The target is the CRISPR-associated endoribonuclease Cas2 from Propionibacteriaceae: MRQDSHRYLIAYDVPDDKRRGHMAVTLKRFGLRVQFSVFMVDCSPSHVLVLQRELEDIMDRDQDSVLVSDLGLSKTADDRAVTWLGHSRYIVGDGSMII

The starting antibody Fv, numbered sequentially along each chain: VH: EVQLVESGGGLVQPGGSLRLSCAASGFTFSDYVMNWVRQAPGKGLEWVGEILELEPFSTTHYAESVKGRFTISRDDSKNSLYLQMNSLKTEDTAVYYCARSPSGRSWKEGGPFQFDPWGQGTTVTVSS VL: DIVMTQTPLSLSVTPGQPASISCKSSQSLVFDDAFIILNWVLQKPGQSPQRLIYENSNRASGVPDRFSGSGSGTDFTLKISRVEAEDVGVYYCMQFDMWYTFGQGTKLEIK

Predicted structure:
């Protein structure tokens, strides 16, 4: 694992089925789906810019929105920045299950 | 016309190394994700890896079967894609194709996650 | 890894007759009940592969309308309504949900 890796929370609201599908496939290659339209991505700050550009080219700026939040260093993000209430459905190996 | 031409295939012993090249023409190379896909004799297709279009920070991804042994690189000034293969095994014997896929900067029709065109292939034989 | 299983592996068809090729995935390739994460690729004899159908049902440029893709969930079908001599080759389904995995291929021949 890279020492400068950050955990990013990425959430989207995309009404179009095709654009939403392309968003999800793109994000699955970089991270883990934790809710229907929410992903957690561990990557460097430079790599997240690559991902952002790919998402921007998929989205329709008039109809879609994408939220990107930097949760800090991946090694500490779970302890400091993330709280789960109820069943966690999309994280495997950390005590959670993917559905 | 859009063309991809692979070269550098040959006969090599197990444990050896080989470097493949793919020369691209007819399109803006730097706008595309490039891929390697292989086909063992008499077998089907297997994706080997990709390199994204964002030189000099082009990110690579690899199939598990080649991770740690193969390295993909590109030189956009030469319109060229490369595959460095190290620690070759007999199961690496295949025809190796380069293949172009759309990026966010080149996606207009058909969307990403497809290969068009494919090169003609170059044959790698790993045997004693 | 997502396993893609094609049937049959070989198919001989009289010209003018229909052909059907099945592709099954080890997990659903349908996202949000609407987006299908599956392509079809053709490799003609002595040639490199070429794209055929993308996202299950969309023909690539230059592909005749006798080719169609259908299916959902884990079960997908490529159909050729009237096989012609130029359709010989090996047909692969391909998932693009987690990287890329191809089926084993279905060889289409003319009787």
């Amino acid at each position: 694992m890279r020492q400068d890796s950050h955990r990013y929370l990425i959430a989207y609201d995309v009404p179009d089925d095709k654009r939403r599908g392309h968003m999800a496939v793109t994000l699955k290659r970089f991270g883990l789906r934790v809710q229907f339209s929410v992903f957690m991505v561990d990557c460097s700050p430079s790599h997240v810019l690559v991902l952002q550009r790919e998402l921007e080219d998929i989205m329709d700026r008039d109809q879609d929105s994408v939220l990107v939040s930097d949760l800090g260093l991946s090694k500490t993000a779970d302890d400091r920045a993330v709280t789960w209430l109820g069943h966690s459905r999309y994280i495997v190996g950390d005590g959670s299950m993917i559905i | 016309e859009v063309q991809l031409v692979e070269s550098g295939g040959g006969l090599v012993q197990p444990g050896g190394s080989l470097r493949l090249s793919c020369a691209a023409s007819g399109f803006t190379f730097s706008d595309y994700v490039m891929n390697w896909v292989r086909q063992a004799p008499g077998k089907g297709l297997e994706w080997v890896g990709e390199i994204l279009e964002l030189e000099p920070f082009s990110t690579t991804h690899y199939a598990e079967s080649v991770k740690g042994r193969f390295t993909i690189s590109r030189d956009d000034s030469k319109n060229s894609l490369y595959l460095q293969m190290n620690s070759l095994k007999t199961e690496d014997t295949a025809v190796y194709y380069c293949a172009r896929s759309p990026s966010g900067r080149s996606w207009k029709e058909g969307g990403p996650f497809q290969f068009d065109p494919w090169g003609q292939g170059t044959t790698v034989t790993v045997s004693s | 890894d997502i396993v893609m299983t094609q049937t049959p592996l070989s198919l001989s068809v009289t010209p003018g007759q229909p052909a059907s090729i099945s592709c099954k995935s080890s997990q659903s390739l349908v996202f949000d009940d609407a987006f299908i994460i599956l392509n079809w690729v053709l490799q003609k004899p002595g040639q490199s592969p070429q794209r055929l159908i993308y996202e299950n049902s969309n023909r690539a440029s230059g592909v005749p309308d006798r080719f169609s893709g259908s299916g959902s969930g884990t079960d997908f079908t490529l159909k050729i309504s009237r096989v012609e001599a130029e359709d010989v080759g090996v047909y692969y389904c391909m998932q693009f949900d987690m990287w890329y995995t191809f089926g084993q291929g279905t060889k289409l021949e003319i009787k």

Every structure and outcome here reflects a computed view of the interface, not a laboratory measurement.

## Variant 1

Light Phe35 rests against target Lys18, Gly21 and His22. What does light Phe35→Ile do?

Prediction: The edit is predicted to be harmful, and the starting design remains the baseline. No reliable pose emerges, but a branched side chain may cover this helix less well than a flat ring.

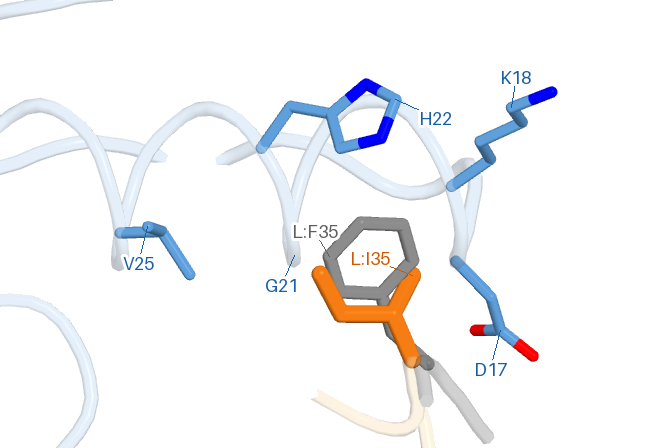
Light Phe35→Ile, old side chain gray and new orange, with target Lys18, Gly21 and His22 in blue. Only one of the repeated predictions is pictured each time, with dashes for its possible hydrogen bonds; the text counts only contacts that most of the models share.

## Variant 2

Light Tyr100 lies against target Arg29 and hydrogen-bonds to it. How does light Phe35→Leu/Tyr100→Trp fare?

Prediction: The calculation disfavors the pair and leaves its placement uncertain. Losing either the Phe35 ring or the Tyr100 hydroxyl could be responsible.

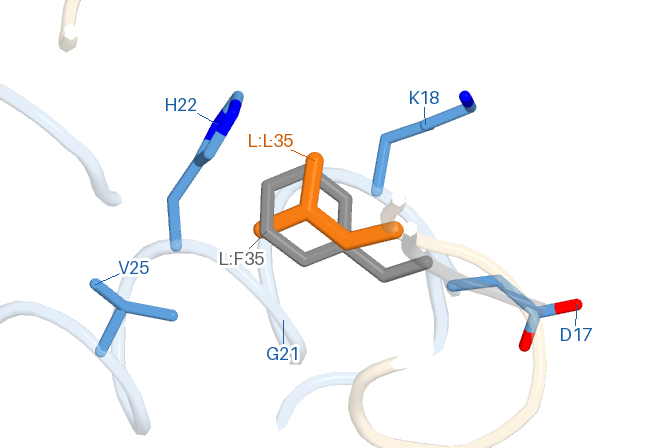
Light Phe35→Leu with target Lys18, Gly21 and His22.

## Variant 3

Light Trp99 meets target Arg29 through packing and a backbone hydrogen bond. What follows from light Phe35→Thr/Trp99→Gln?

Prediction: The predicted effect is strongly negative. There is no dependable pose, but two smaller polar residues probably cannot replace the aromatic packing.

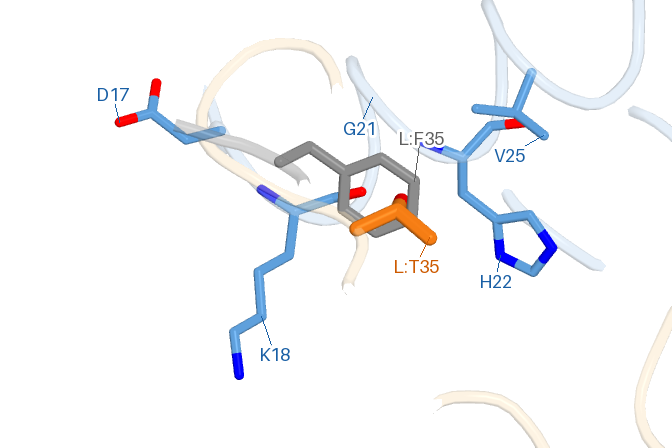
Light Phe35→Thr with target Lys18, Gly21 and His22.

## Variant 4

Heavy Thr59 grazes target His47, while light Glu55 forms a salt bridge with target Lys18 and a hydrogen bond with His22. What about heavy Thr59→Lys/light Glu55→Ala?

Prediction: This variant is predicted to be very damaging, and its contacts are unresolved. Removing the carboxylate is a plausible cause, though the added lysine may contribute.

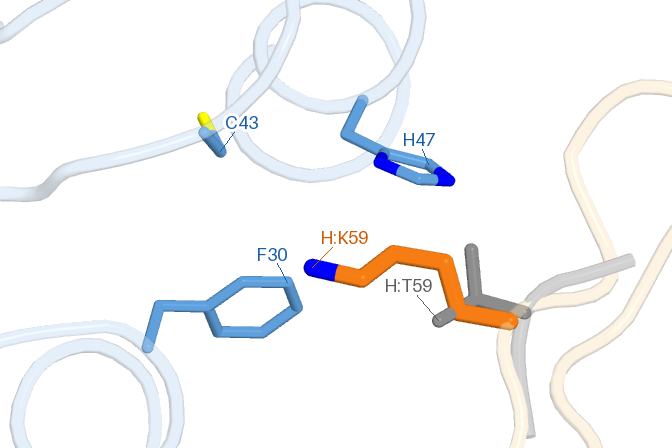
Heavy Thr59→Lys, overlaid on the baseline pose, with target Phe30, Cys43 and His47.

## Variant 5

Heavy Phe113 sits against target His22, Val25, Thr26 and Arg29. How does heavy Thr59→Tyr/Phe113→Trp compare?

Prediction: The pair is predicted to be tolerated, about level with the baseline, which is kept. Heavy Tyr59 reaches target Phe30, while heavy Trp113 retains only target His22 and Val25. Contacts also come and go elsewhere, so gains and losses may cancel.

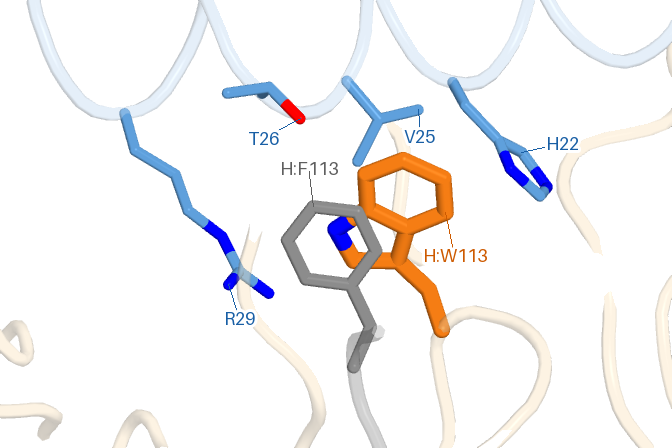
Heavy Phe113→Trp with target His22, Val25, Thr26 and Arg29.

## Variant 6

Heavy Pro112 touches target His22. What does heavy Pro112→Leu do?

Prediction: The edit is predicted to be advantageous and joins the baseline. Leucine still touches target His22, adds a backbone hydrogen bond to it and reaches target Ile58. It probably fills a hydrophobic space between these helical residues, and unlike proline it has a backbone NH to donate.

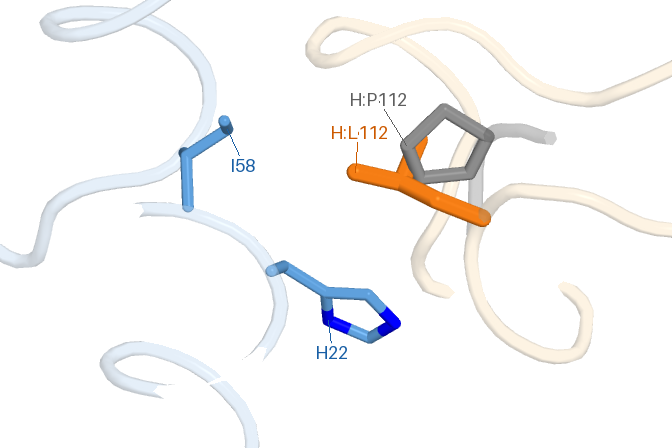
Heavy Pro112→Leu with target His22 and Ile58.

## Variant 7

Heavy Arg105 now only brushes target Asp57, and light Met98 lies along target Lys28. What comes of heavy Arg105→Ser/light Met98→Ala?

Prediction: The predicted effect is negative. Heavy Ser105 skims target Glu54 and Asp57, and light Ala98 has no lasting contact. The cost may be lost methionine packing, lost positive charge near an acidic patch, or both.

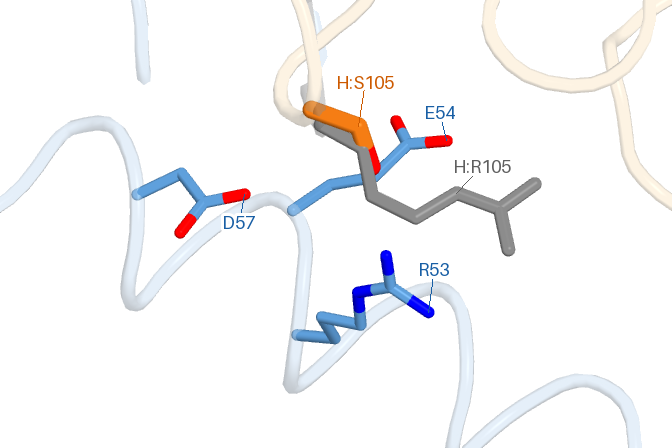
Heavy Arg105→Ser, with the baseline overlaid on the new pose, near target Arg53, Glu54 and Asp57.

## Variant 8

Heavy Leu112 contacts target His22 and Ile58. How does heavy Leu112→Arg fare?

Prediction: Arginine is strongly disfavored by the calculation. No trustworthy pose results, but a long, charged side chain probably suits the nonpolar surface of target Ile58 poorly.

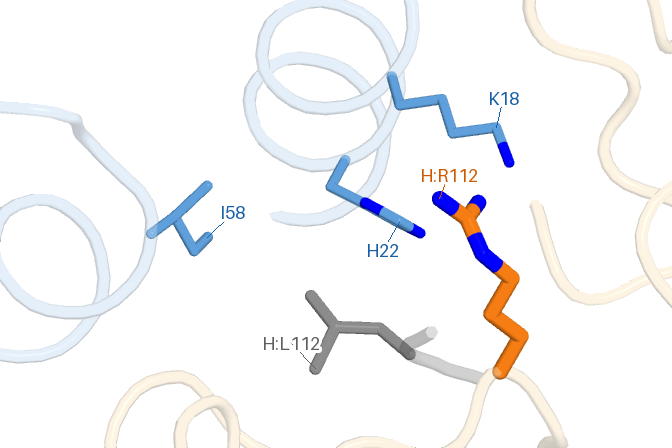
Heavy Leu112→Arg, overlaid on the baseline pose, with target Lys18, His22 and Ile58.

## Variant 9

Heavy Phe113 now covers target His22, Val25 and Arg29, while light Asn58 has no consistent target partner. What about heavy Phe113→Tyr/light Asn58→Ser?

Prediction: The pair is predicted to be very harmful and cannot be placed with confidence. Burying a hydroxyl near target Val25 may be costly, although an indirect effect of the light edit cannot be excluded.

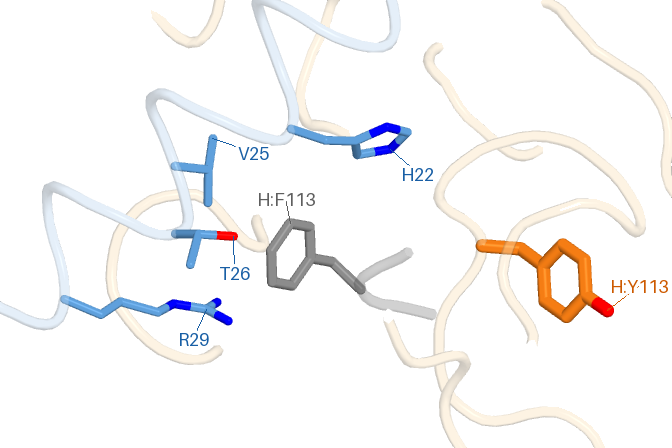
Heavy Phe113→Tyr, overlaid on the baseline pose, with target His22, Val25, Thr26 and Arg29.

## Variant 10

Heavy Leu54 leans on target Val50 and Glu54, and light Ala34 on target Asp17. What follows from heavy Leu54→Pro/light Ala34→Ser?

Prediction: The predicted effect is strongly positive, and both edits enter the baseline. Heavy Pro54 and heavy Glu55 form backbone hydrogen bonds to target Arg53, which also gains packing and a salt bridge from heavy Glu53. Light Ser34 stays against target Asp17. Proline may shape the loop to receive the arginine, though neither edit is tested alone.

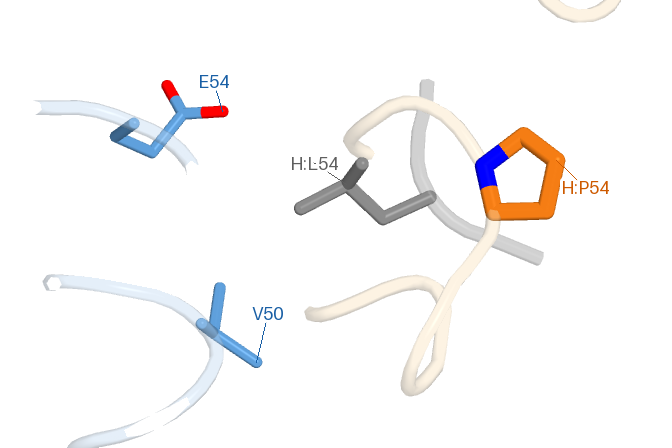
Heavy Leu54→Pro with target Val50 and Glu54.

## Variant 11

Heavy Ser101 makes no stable target contact, and light Phe31 touches target Ala24. How does heavy Ser101→Arg/light Phe31→Leu compare?

Prediction: The pair is predicted to be helpful and becomes the baseline. Light Leu31 lightly brushes target Gly21, Ala24, Val25, Lys28 and Arg33. Heavy Arg101 lies near target Arg29, a like charge. Light Tyr100 gains a hydrogen bond to that target arginine, while heavy Leu112 loses its bond to target His22. These mixed changes do not readily explain the gain.

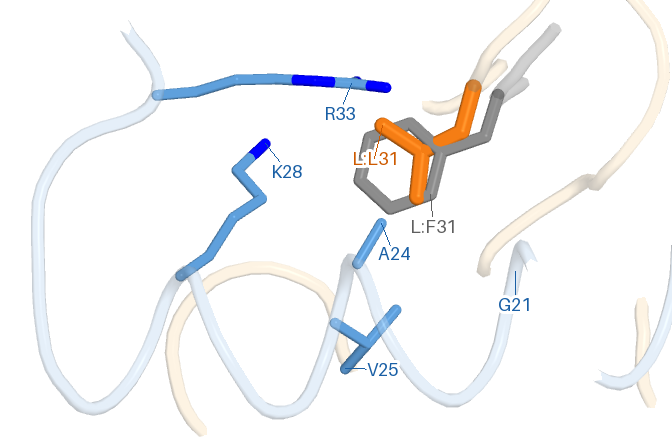
Light Phe31→Leu with target Gly21, Ala24, Val25, Lys28 and Arg33.

## Variant 12

Heavy Pro56 nestles against target Leu49 and Val50, and heavy Gly104 just reaches target Asp57 and Ile58. What does heavy Pro56→Gln/Gly104→Phe do?

Prediction: The variant is predicted to be severely damaging, with no reliable structure to inspect. Glutamine may loosen a hydrophobic contact, or phenylalanine may not fit where glycine does.

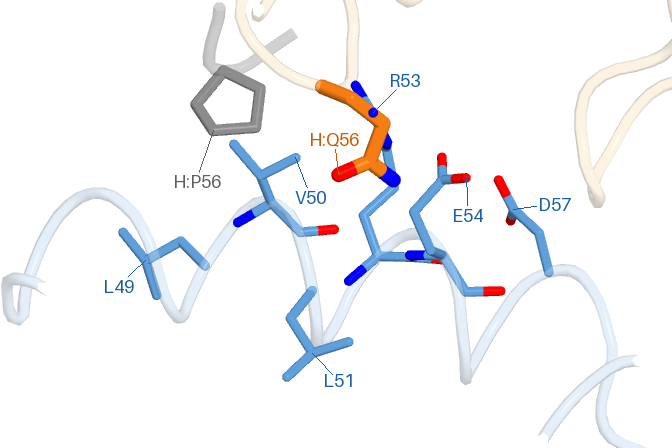
Heavy Pro56→Gln, overlaid on the baseline pose, with target Leu49, Val50 and Arg53.

## Variant 13

Light Asp97 forms a salt bridge with target Lys28, and light Trp99 holds target Arg29. What comes of light Asp97→Leu/Trp99→Pro?

Prediction: The calculation heavily disfavors the pair. Light Leu97 touches target Lys28 without pairing its charge, and light Pro99 has no steady contact. Heavy Glu53 also lets go of target Arg53. A new salt bridge from heavy Glu50 to target Arg29 apparently cannot offset these losses.

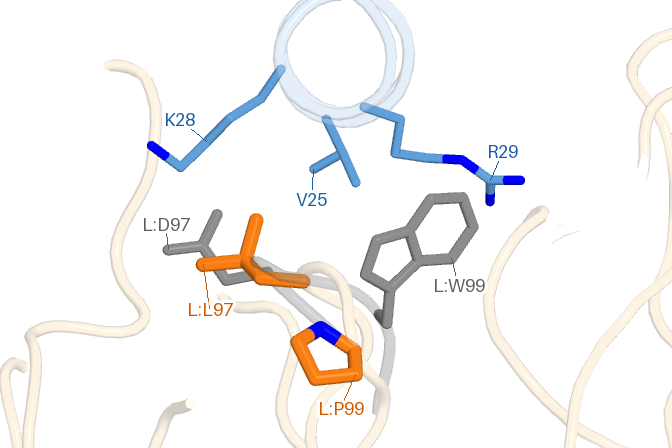
Light Asp97→Leu/Trp99→Pro with target Val25, Lys28 and Arg29.

## Variant 14

Light Leu31 sits loosely near target Lys28 and Arg33, and light Asp97 pairs with that lysine. What about light Leu31→Asp/Asp97→Tyr?

Prediction: Together the edits are predicted to be harmful. Light Asp31 forms salt bridges with target Lys28 and Arg33, while light Tyr97 only rests against the lysine. Light Asp32 loses its bridge to target Arg33, and light Trp99 its backbone bond to target Arg29. The new charge pairs seem to replace existing ones rather than add to them.

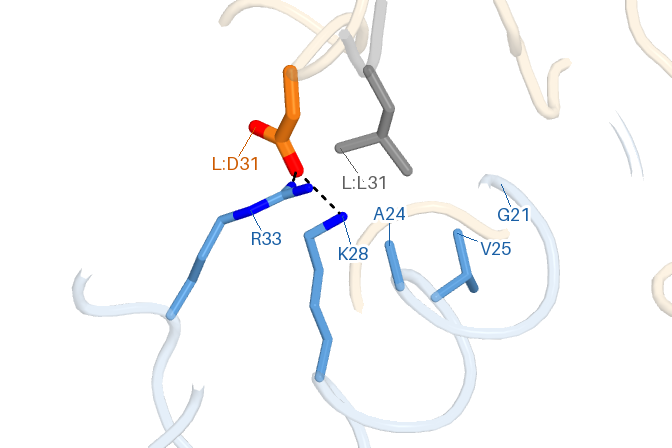
Light Leu31→Asp with target Ala24, Lys28 and Arg33.

## Variant 15

Heavy Arg101 sits close to the similarly charged target Arg29. How does heavy Arg101→Leu fare?

Prediction: The predicted effect is negative, so arginine stays. Leucine finds no lasting target contact, heavy Pro54 loses its bond to target Arg53, and light Phe96 leaves target Val25. Arginine may support the loops indirectly, since its own contacts do not explain the preference.

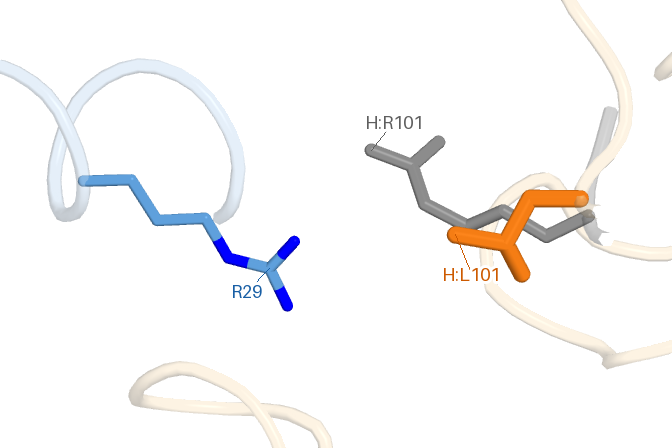
Heavy Arg101→Leu with target Arg29.

## What the predictions favor

The best design carries heavy Leu54→Pro/Ser101→Arg/Pro112→Leu and light Phe31→Leu/Ala34→Ser. It is strongly favored over the start, and its interface is modelled with confidence.

Its sequence: VH: EVQLVESGGGLVQPGGSLRLSCAASGFTFSDYVMNWVRQAPGKGLEWVGEILEPEPFSTTHYAESVKGRFTISRDDSKNSLYLQMNSLKTEDTAVYYCARRPSGRSWKEGGLFQFDPWGQGTTVTVSS VL: DIVMTQTPLSLSVTPGQPASISCKSSQSLVLDDSFIILNWVLQKPGQSPQRLIYENSNRASGVPDRFSGSGSGTDFTLKISRVEAEDVGVYYCMQFDMWYTFGQGTKLEIK

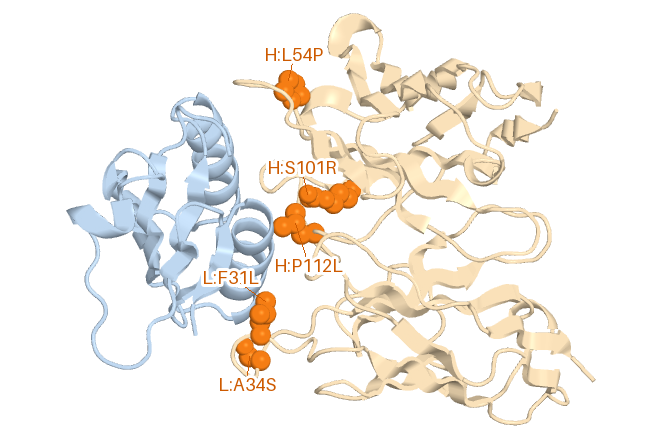
The final complex, target pale blue and binder pale orange, with side chains that differ from the start as orange spheres.

Along the target helix from Lys18 to Arg29, the predictions favor aromatic packing from light Phe35, Trp99 and Tyr100 and heavy Phe113. A nonpolar leucine at heavy 112 spans target His22 and Ile58. Acidic residues answer the surrounding positive charges: light Glu55 for target Lys18, light Asp97 for target Lys28, and light Asp32 for target Arg20 and Arg33.

On the other contacted helix, they favor a heavy loop with Pro54 and Pro56 that offers backbone bonds and heavy Glu53 to target Arg53, and nonpolar surface to target Leu49 and Val50.

Single edits argue against isoleucine at light 35, arginine at heavy 112, and leucine at heavy 101, even though the last removes an apparent charge clash. Paired edits suggest, less directly, avoiding broken salt bridges, lost rings, a shortened light Met98, a hydroxyl at heavy 113 and bulk at heavy 104.